Shaping a nanobody against a HEAT repeat protein

The target, a HEAT repeat domain-containing protein from Actinomycetes (possibly one domain of it), has the sequence: MPDYFASRKLLLELQSHESEVAVVADKLGWGLLGVLQENPAGLDPYEVIWGKSAALTLHYREDFLTKSPCAFVTGADERQVHTAARLVEARLKPATLDDLLEAADALRHIPADFALAVLRLGLGSPESFDERFATRIAEAAEHPQEEMRKAAAWATSYMIWTQFIQLLDQLAEHDPSDDVRRVARNILNAYLADSAS

The starting binder, a 120-residue nanobody, has the sequence: QVQLQESGGGLVQPGGSLRLSCAASGLSRRPIYSSWYRQAPGKERELVATTYPGTAGTQYADSVKGRFTISRDNAKNTVSLQMNSLKPEDTAVYYCNLNGYRFNFGTNYWGQGTQVTVSS

The site spans two kinds of surface. The binder's CDR1 and CDR2 loops lie against target strands and loops, around L33, L36, D44 and A54. CDR3 reaches target E47 and R61 on the strands, Y4 near the N-terminus, and a helical patch that includes S157, I187, A190 and D194. Numbering runs sequentially along each chain, without an antibody scheme, and residues belong to the binder unless marked as the target's.

Nothing here is measured: all structures and binding effects are computational predictions. Each trial makes one or more replacements in the parent, the best design so far, and is compared with it.

If the binder is given F105W, in CDR3, it is predicted to bind the target better. The phenylalanine rests on target I160 alone, whereas tryptophan keeps that contact and extends to target S157, A190 and Y191. The larger ring probably covers more of the helical patch, outweighing a lost contact between Y101 and target P45. This design becomes the parent.

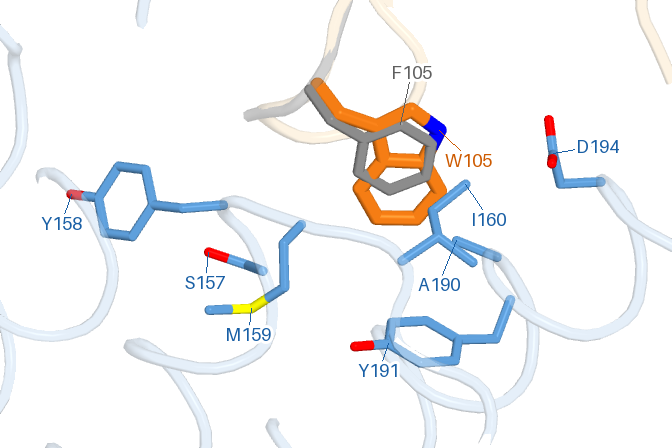
F105W beside target S157, I160, A190 and Y191, with the old side chain gray, the new one orange and target residues blue. Only one of the repeated predictions is pictured each time, with dashes for its possible hydrogen bonds; the text counts only contacts that most of the models share.

Against the parent, N99I in CDR3 is predicted to leave binding about the same. Asparagine only grazes target Y4, while isoleucine sits against it. Nearby, Y33 gains a contact with target I49 and hydrogen bonds to target T57 and H59. These additions bring no clear benefit, for reasons the contacts do not reveal, and the parent stays.

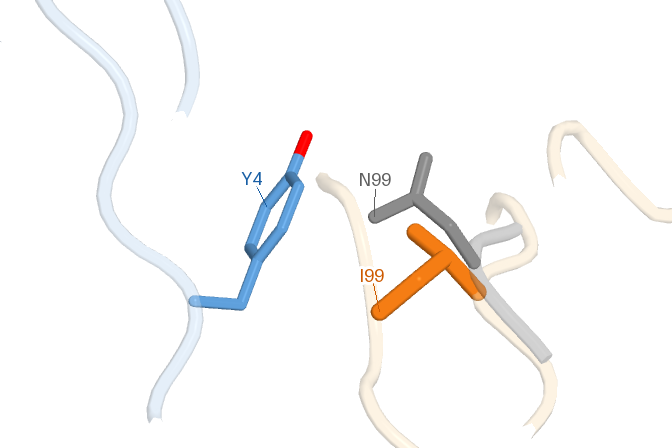
N99I beside target Y4.

Provided N108S is present in CDR3, the binder's hold is expected to loosen greatly. The asparagine lies against target Y4, and with the shorter serine the binder cannot be placed reliably on the target. One shortened contact hardly explains so large a change, so the cause is uncertain. The parent keeps N108.

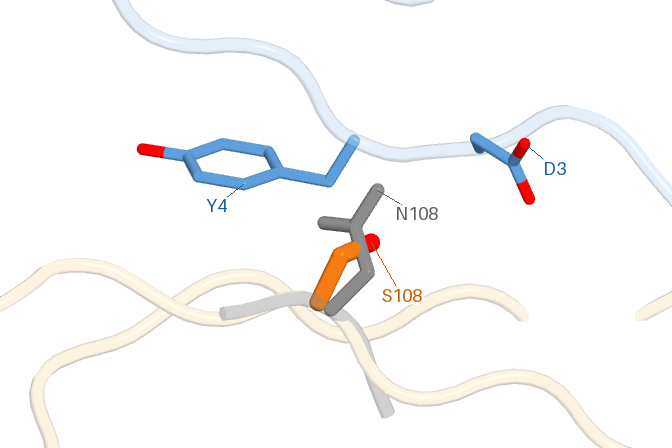
N108S near target D3 and Y4.

The predicted verdict on R102H/F103T, both in CDR3, is sharply reduced binding. In the parent, R102 lies along target A190 and forms a salt bridge with target D194, while F103 covers target W154, S157, N186 and I187. The variant has no dependable bound structure. Histidine is shorter than arginine and mostly uncharged, and threonine offers little nonpolar surface, so either or both could be responsible. Neither is kept.

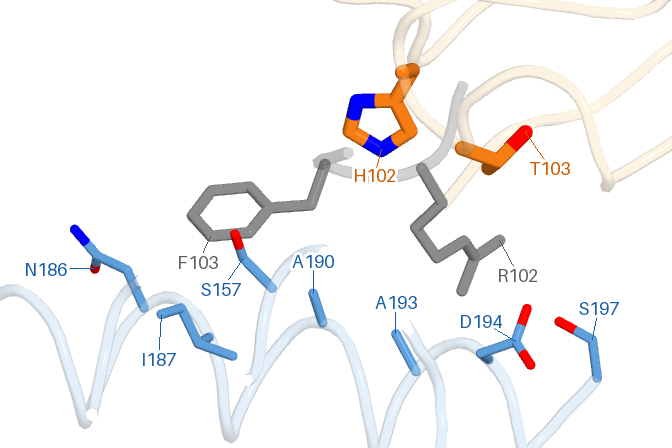
R102H/F103T laid onto the parent's pose, near target S157, I187, A190 and D194.

On this target, Y101W in CDR3 is predicted to be a severe impairment. Tyrosine leans on target R61 and hydrogen-bonds to both it and target E47. Tryptophan preserves the packing but loses those bonds. A tyrosine hydroxyl can both donate and accept, which suits an acidic and a basic neighbor, and the bulkier indole apparently cannot stand in for it. Y101 remains.

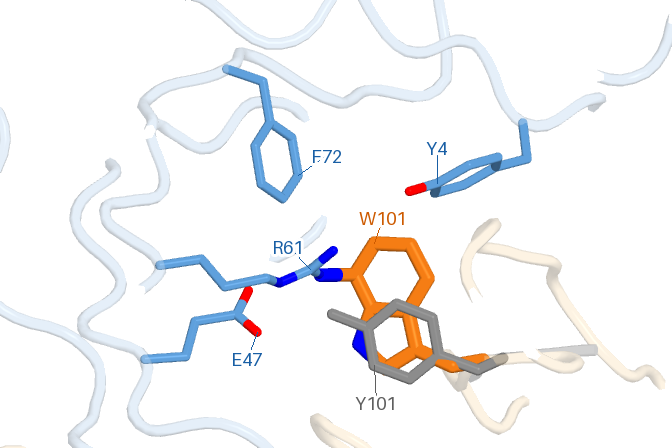
Y101W beside target E47 and R61.

If the binder is given R29S, in CDR1, it is predicted to bind worse. Arginine forms a salt bridge with target D44 and hydrogen bonds to the backbone of target G42 and L43. Serine merely brushes target G42 and D44. It presumably lacks the reach and the positive charge that this acidic loop calls for, and it is not retained.

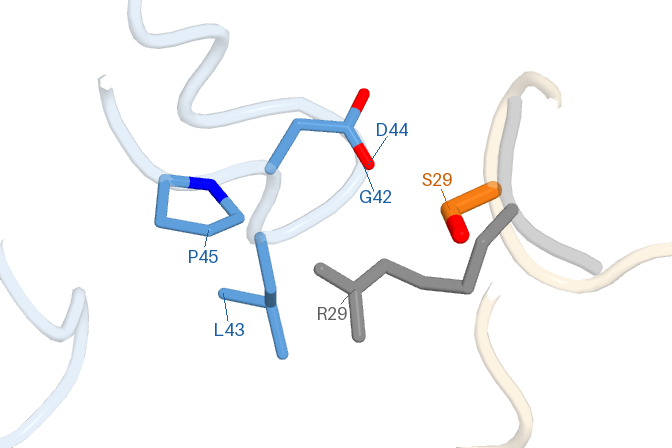
R29S beside target G42, L43 and D44.

Against the parent, R30Y in CDR1 is predicted to make a far poorer binder. This arginine also pairs with target D44, while lying against target L36 and hydrogen-bonding to the backbone of target Q37. With tyrosine, no trustworthy binding arrangement emerges. A rigid, neutral ring probably cannot replace a flexible chain with a charged tip, and the parent is unchanged.

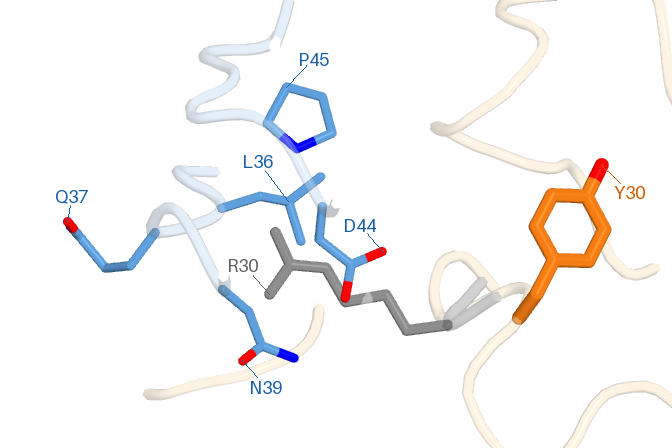
R30Y laid onto the parent's pose, near target L36, Q37 and D44.

Provided Y52M is present in CDR2, the modelled hold on the target weakens drastically. Tyrosine rests on target L33 and hydrogen-bonds to the backbone of target A54. The methionine variant finds no convincing placement. Methionine is nonpolar enough to suit a leucine neighbor, but it removes both the flat ring and the hydroxyl, and this trial cannot separate those losses. Y52 stays.

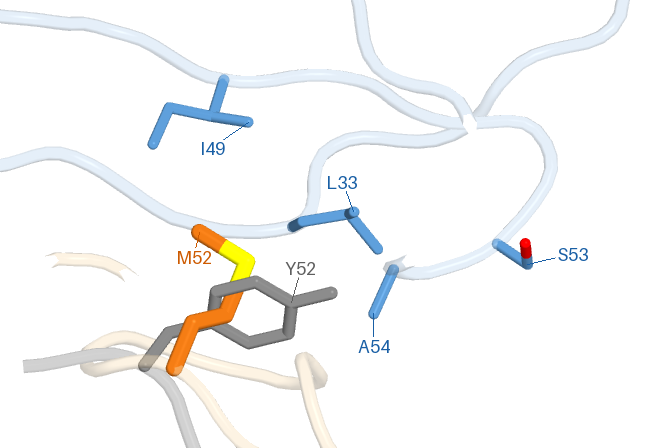
Y52M near target L33, I49 and A54.

The computed verdict on Y33F, in CDR1, is improved binding. Phenylalanine keeps the ring against target A54 but gives up the hydrogen bond to its backbone. Elsewhere, P53 gains a backbone-to-backbone hydrogen bond with target V35, and W105 reaches target D194. Removing the hydroxyl may let the binder settle more closely, so a hydrogen bond is not always worth keeping. F33 joins W105 in the new parent.

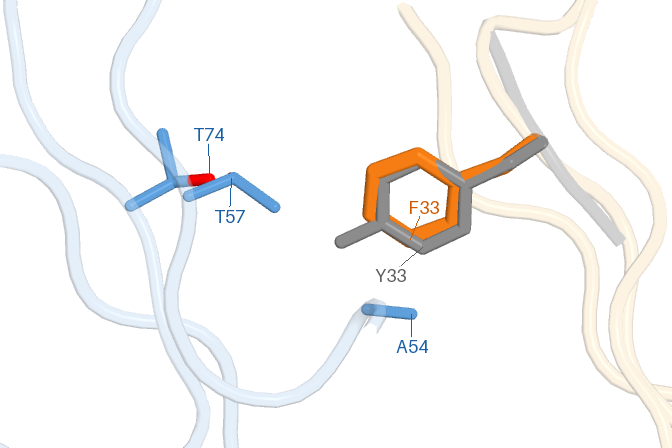
Y33F near target A54, T57 and T74.

On this target, G57V/F103L is a predicted improvement. In CDR2, valine makes firm contact with target L33, which glycine scarcely reaches, and T55 now meets that leucine too, while T50 meets target A54. In CDR3, leucine keeps phenylalanine's contacts with target S157, I187 and A190 but leaves target W154 and N186. Better coverage of target L33 is a plausible source of the gain, although neither replacement is tested alone. Both are carried forward.

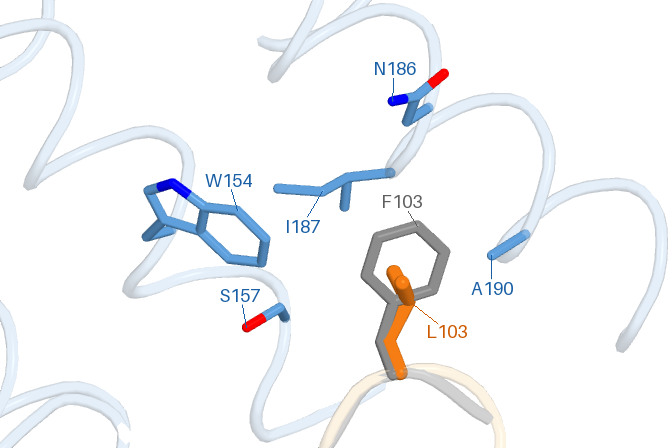
F103L near target W154, S157, N186, I187 and A190.

If the binder is given Y52F, it is expected to bind no differently. Phenylalanine still packs against target L33 and A54, though the hydrogen bond to the target A54 backbone disappears. Read alongside Y52M, this suggests that the aromatic ring is what matters here and the hydroxyl is dispensable. The parent keeps its tyrosine.

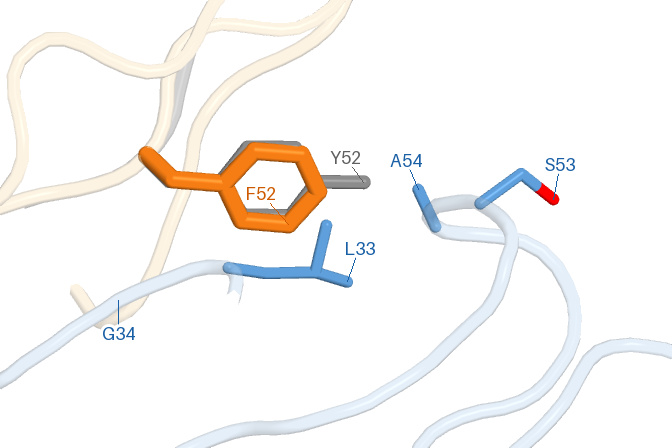
Y52F beside target L33 and A54.

Against the parent, A56S in CDR2 is predicted to leave binding essentially unchanged. Neither alanine nor serine has a lasting contact with the target in this design, so the added hydroxyl seems to have nothing to engage. It is not adopted.

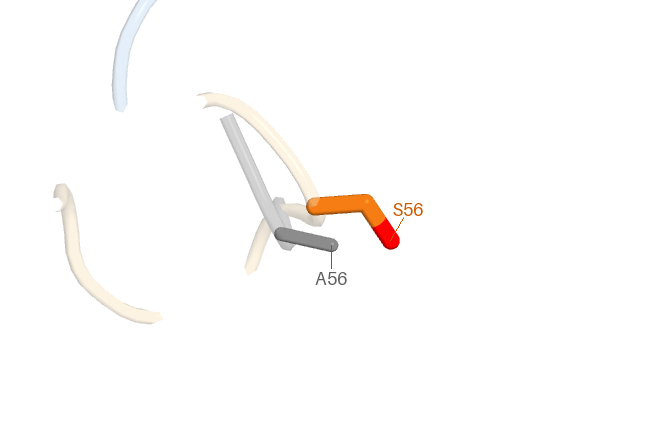
A56S, with no target residue close enough to be drawn.

Provided G54N/N108S is present, the binder's hold is expected to loosen. In CDR2, asparagine packs against target V35 and hydrogen-bonds to its backbone, where glycine makes only glancing contact. Serine at 108 still meets target Y4. However, R30 loses its packing on target D44 and its bond to the target P45 backbone, a cost that may exceed the local gain. N108S has already fared badly alone in an earlier parent, so the loss cannot be assigned to G54N. Both are dropped.

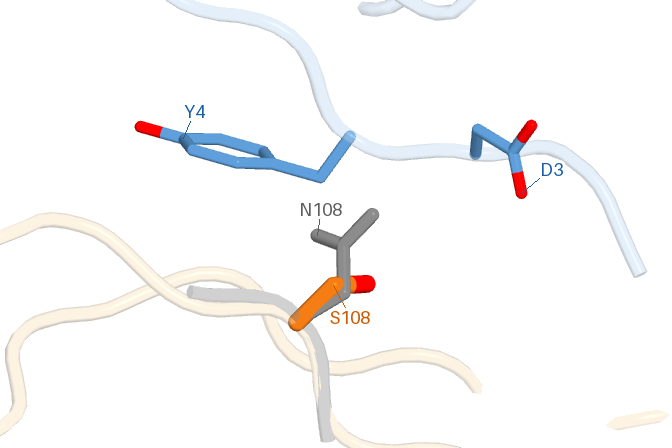
N108S near target D3 and Y4.

The predicted verdict on N99I/G106P, both in CDR3, is little change in binding. Isoleucine and proline each settle against target Y4, which the old residues hardly reach, and proline also meets target A6 and T74. F33 gains contacts with target Y4, I49 and T57. In exchange, R29 loses its bond to target G42, I32 leaves target L36, and framework R45 leaves target P2. The gains and losses appear to cancel, and the parent stands.

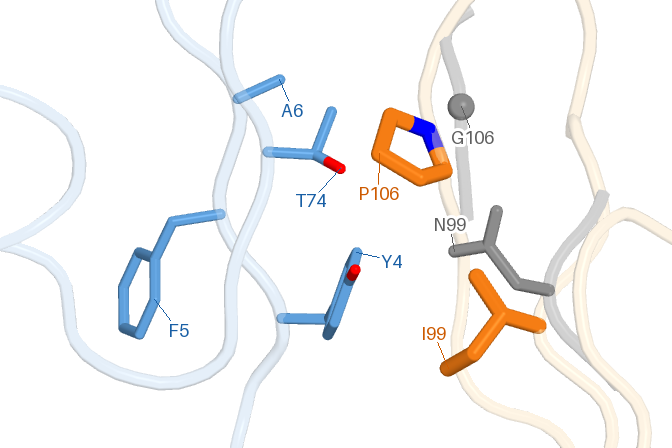
N99I/G106P near target Y4, A6 and T74.

On this target, Y52F/G54N is a predicted impairment. Phenylalanine again gives up the bond to target A54, while adding a contact with target I49. This time asparagine only skims target V35, L36 and Q37. P53 loses its backbone bond to target V35, and I32 and T55 lose their packing on target L36 and L33, respectively. Since Y52F alone is neutral in the same parent, G54N is the likely cause, perhaps because the loop needs glycine's small size or flexibility to lie along the target strand. Neither is kept.

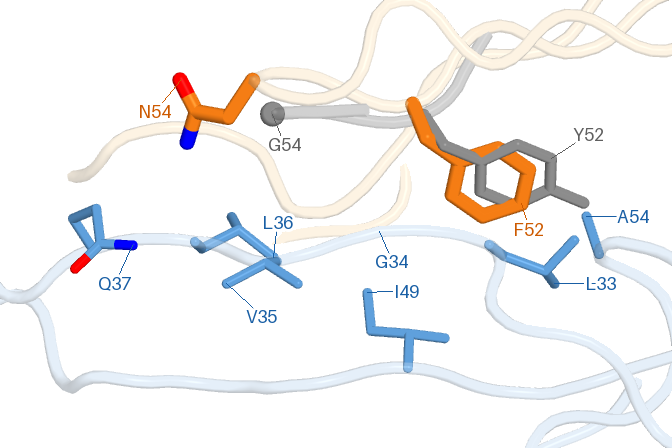
Y52F/G54N near target L33, V35, L36, I49 and A54.

If the binder is given Y101G, it is predicted to bind far worse. Glycine abandons all of tyrosine's contacts with target E47 and R61. R30 also loses its bond to target P45, and T50 leaves target A54. New contacts from N99 to target Y4 and from W105 to target D194 do not compensate. Both a larger and a smaller residue thus fare badly, and both lack the tyrosine's hydrogen bonds, which points to those bonds as important. Y101 is retained.

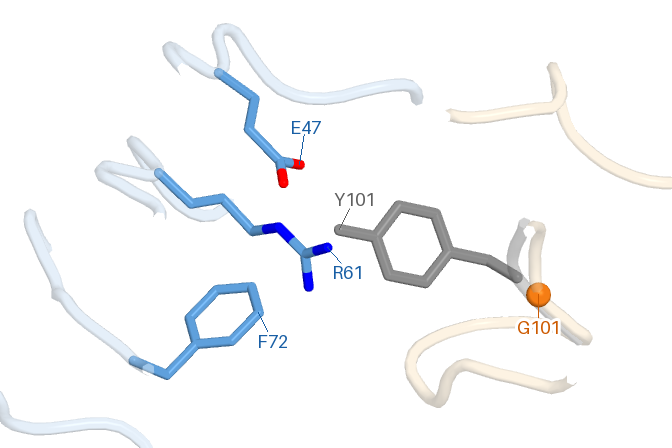
Y101G near target E47, R61 and F72.

Against the parent, V57T in CDR2 is predicted to give about equal binding. Threonine has nearly the shape of valine, keeps the packing on target L33 and adds a hydrogen bond to its backbone. That bond may do no more than repay the cost of taking a hydroxyl out of water. The parent keeps valine.

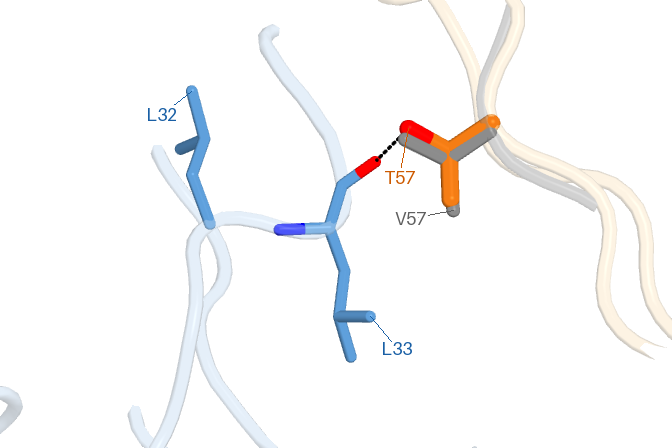
V57T beside target L32 and L33.

The best design overall carries Y33F/G57V/F103L/F105W. It is predicted to bind far better than the starting nanobody, with a confidently modelled interface, and its sequence is: QVQLQESGGGLVQPGGSLRLSCAASGLSRRPIFSSWYRQAPGKERELVATTYPGTAVTQYADSVKGRFTISRDNAKNTVSLQMNSLKPEDTAVYYCNLNGYRLNWGTNYWGQGTQVTVSS

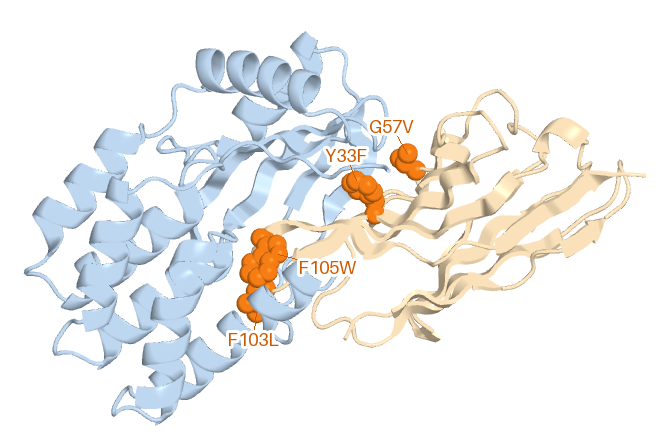
The final complex, with the target pale blue, the binder pale orange and the side chains that differ from the start as orange spheres.

The predictions favor a binder that combines specific polar contacts with well-fitted nonpolar ones. The polar contacts come from arginines at 29 and 30, facing target D44 and the nearby backbone, and from tyrosine at 101, bridging target E47 and R61. On the helical patch, tryptophan is favored at 105. Leucine or phenylalanine serves at 103, beside an arginine at 102 that pairs with target D194, although the separate worth of those two positions is untested. Around target L33 and A54, the preference is for phenylalanine at 33 and an aromatic ring at 52, with valine and threonine equally suitable at 57.

The predictions argue against removing the CDR1 arginines, exchanging Y101 or the ring at 52, combining histidine at 102 with threonine at 103, and placing asparagine at 54 or serine at 108. Extra packing on target Y4 and added hydroxyls at 56 or 57 offer no expected gain. A new contact seems to help only when the established ones largely survive it.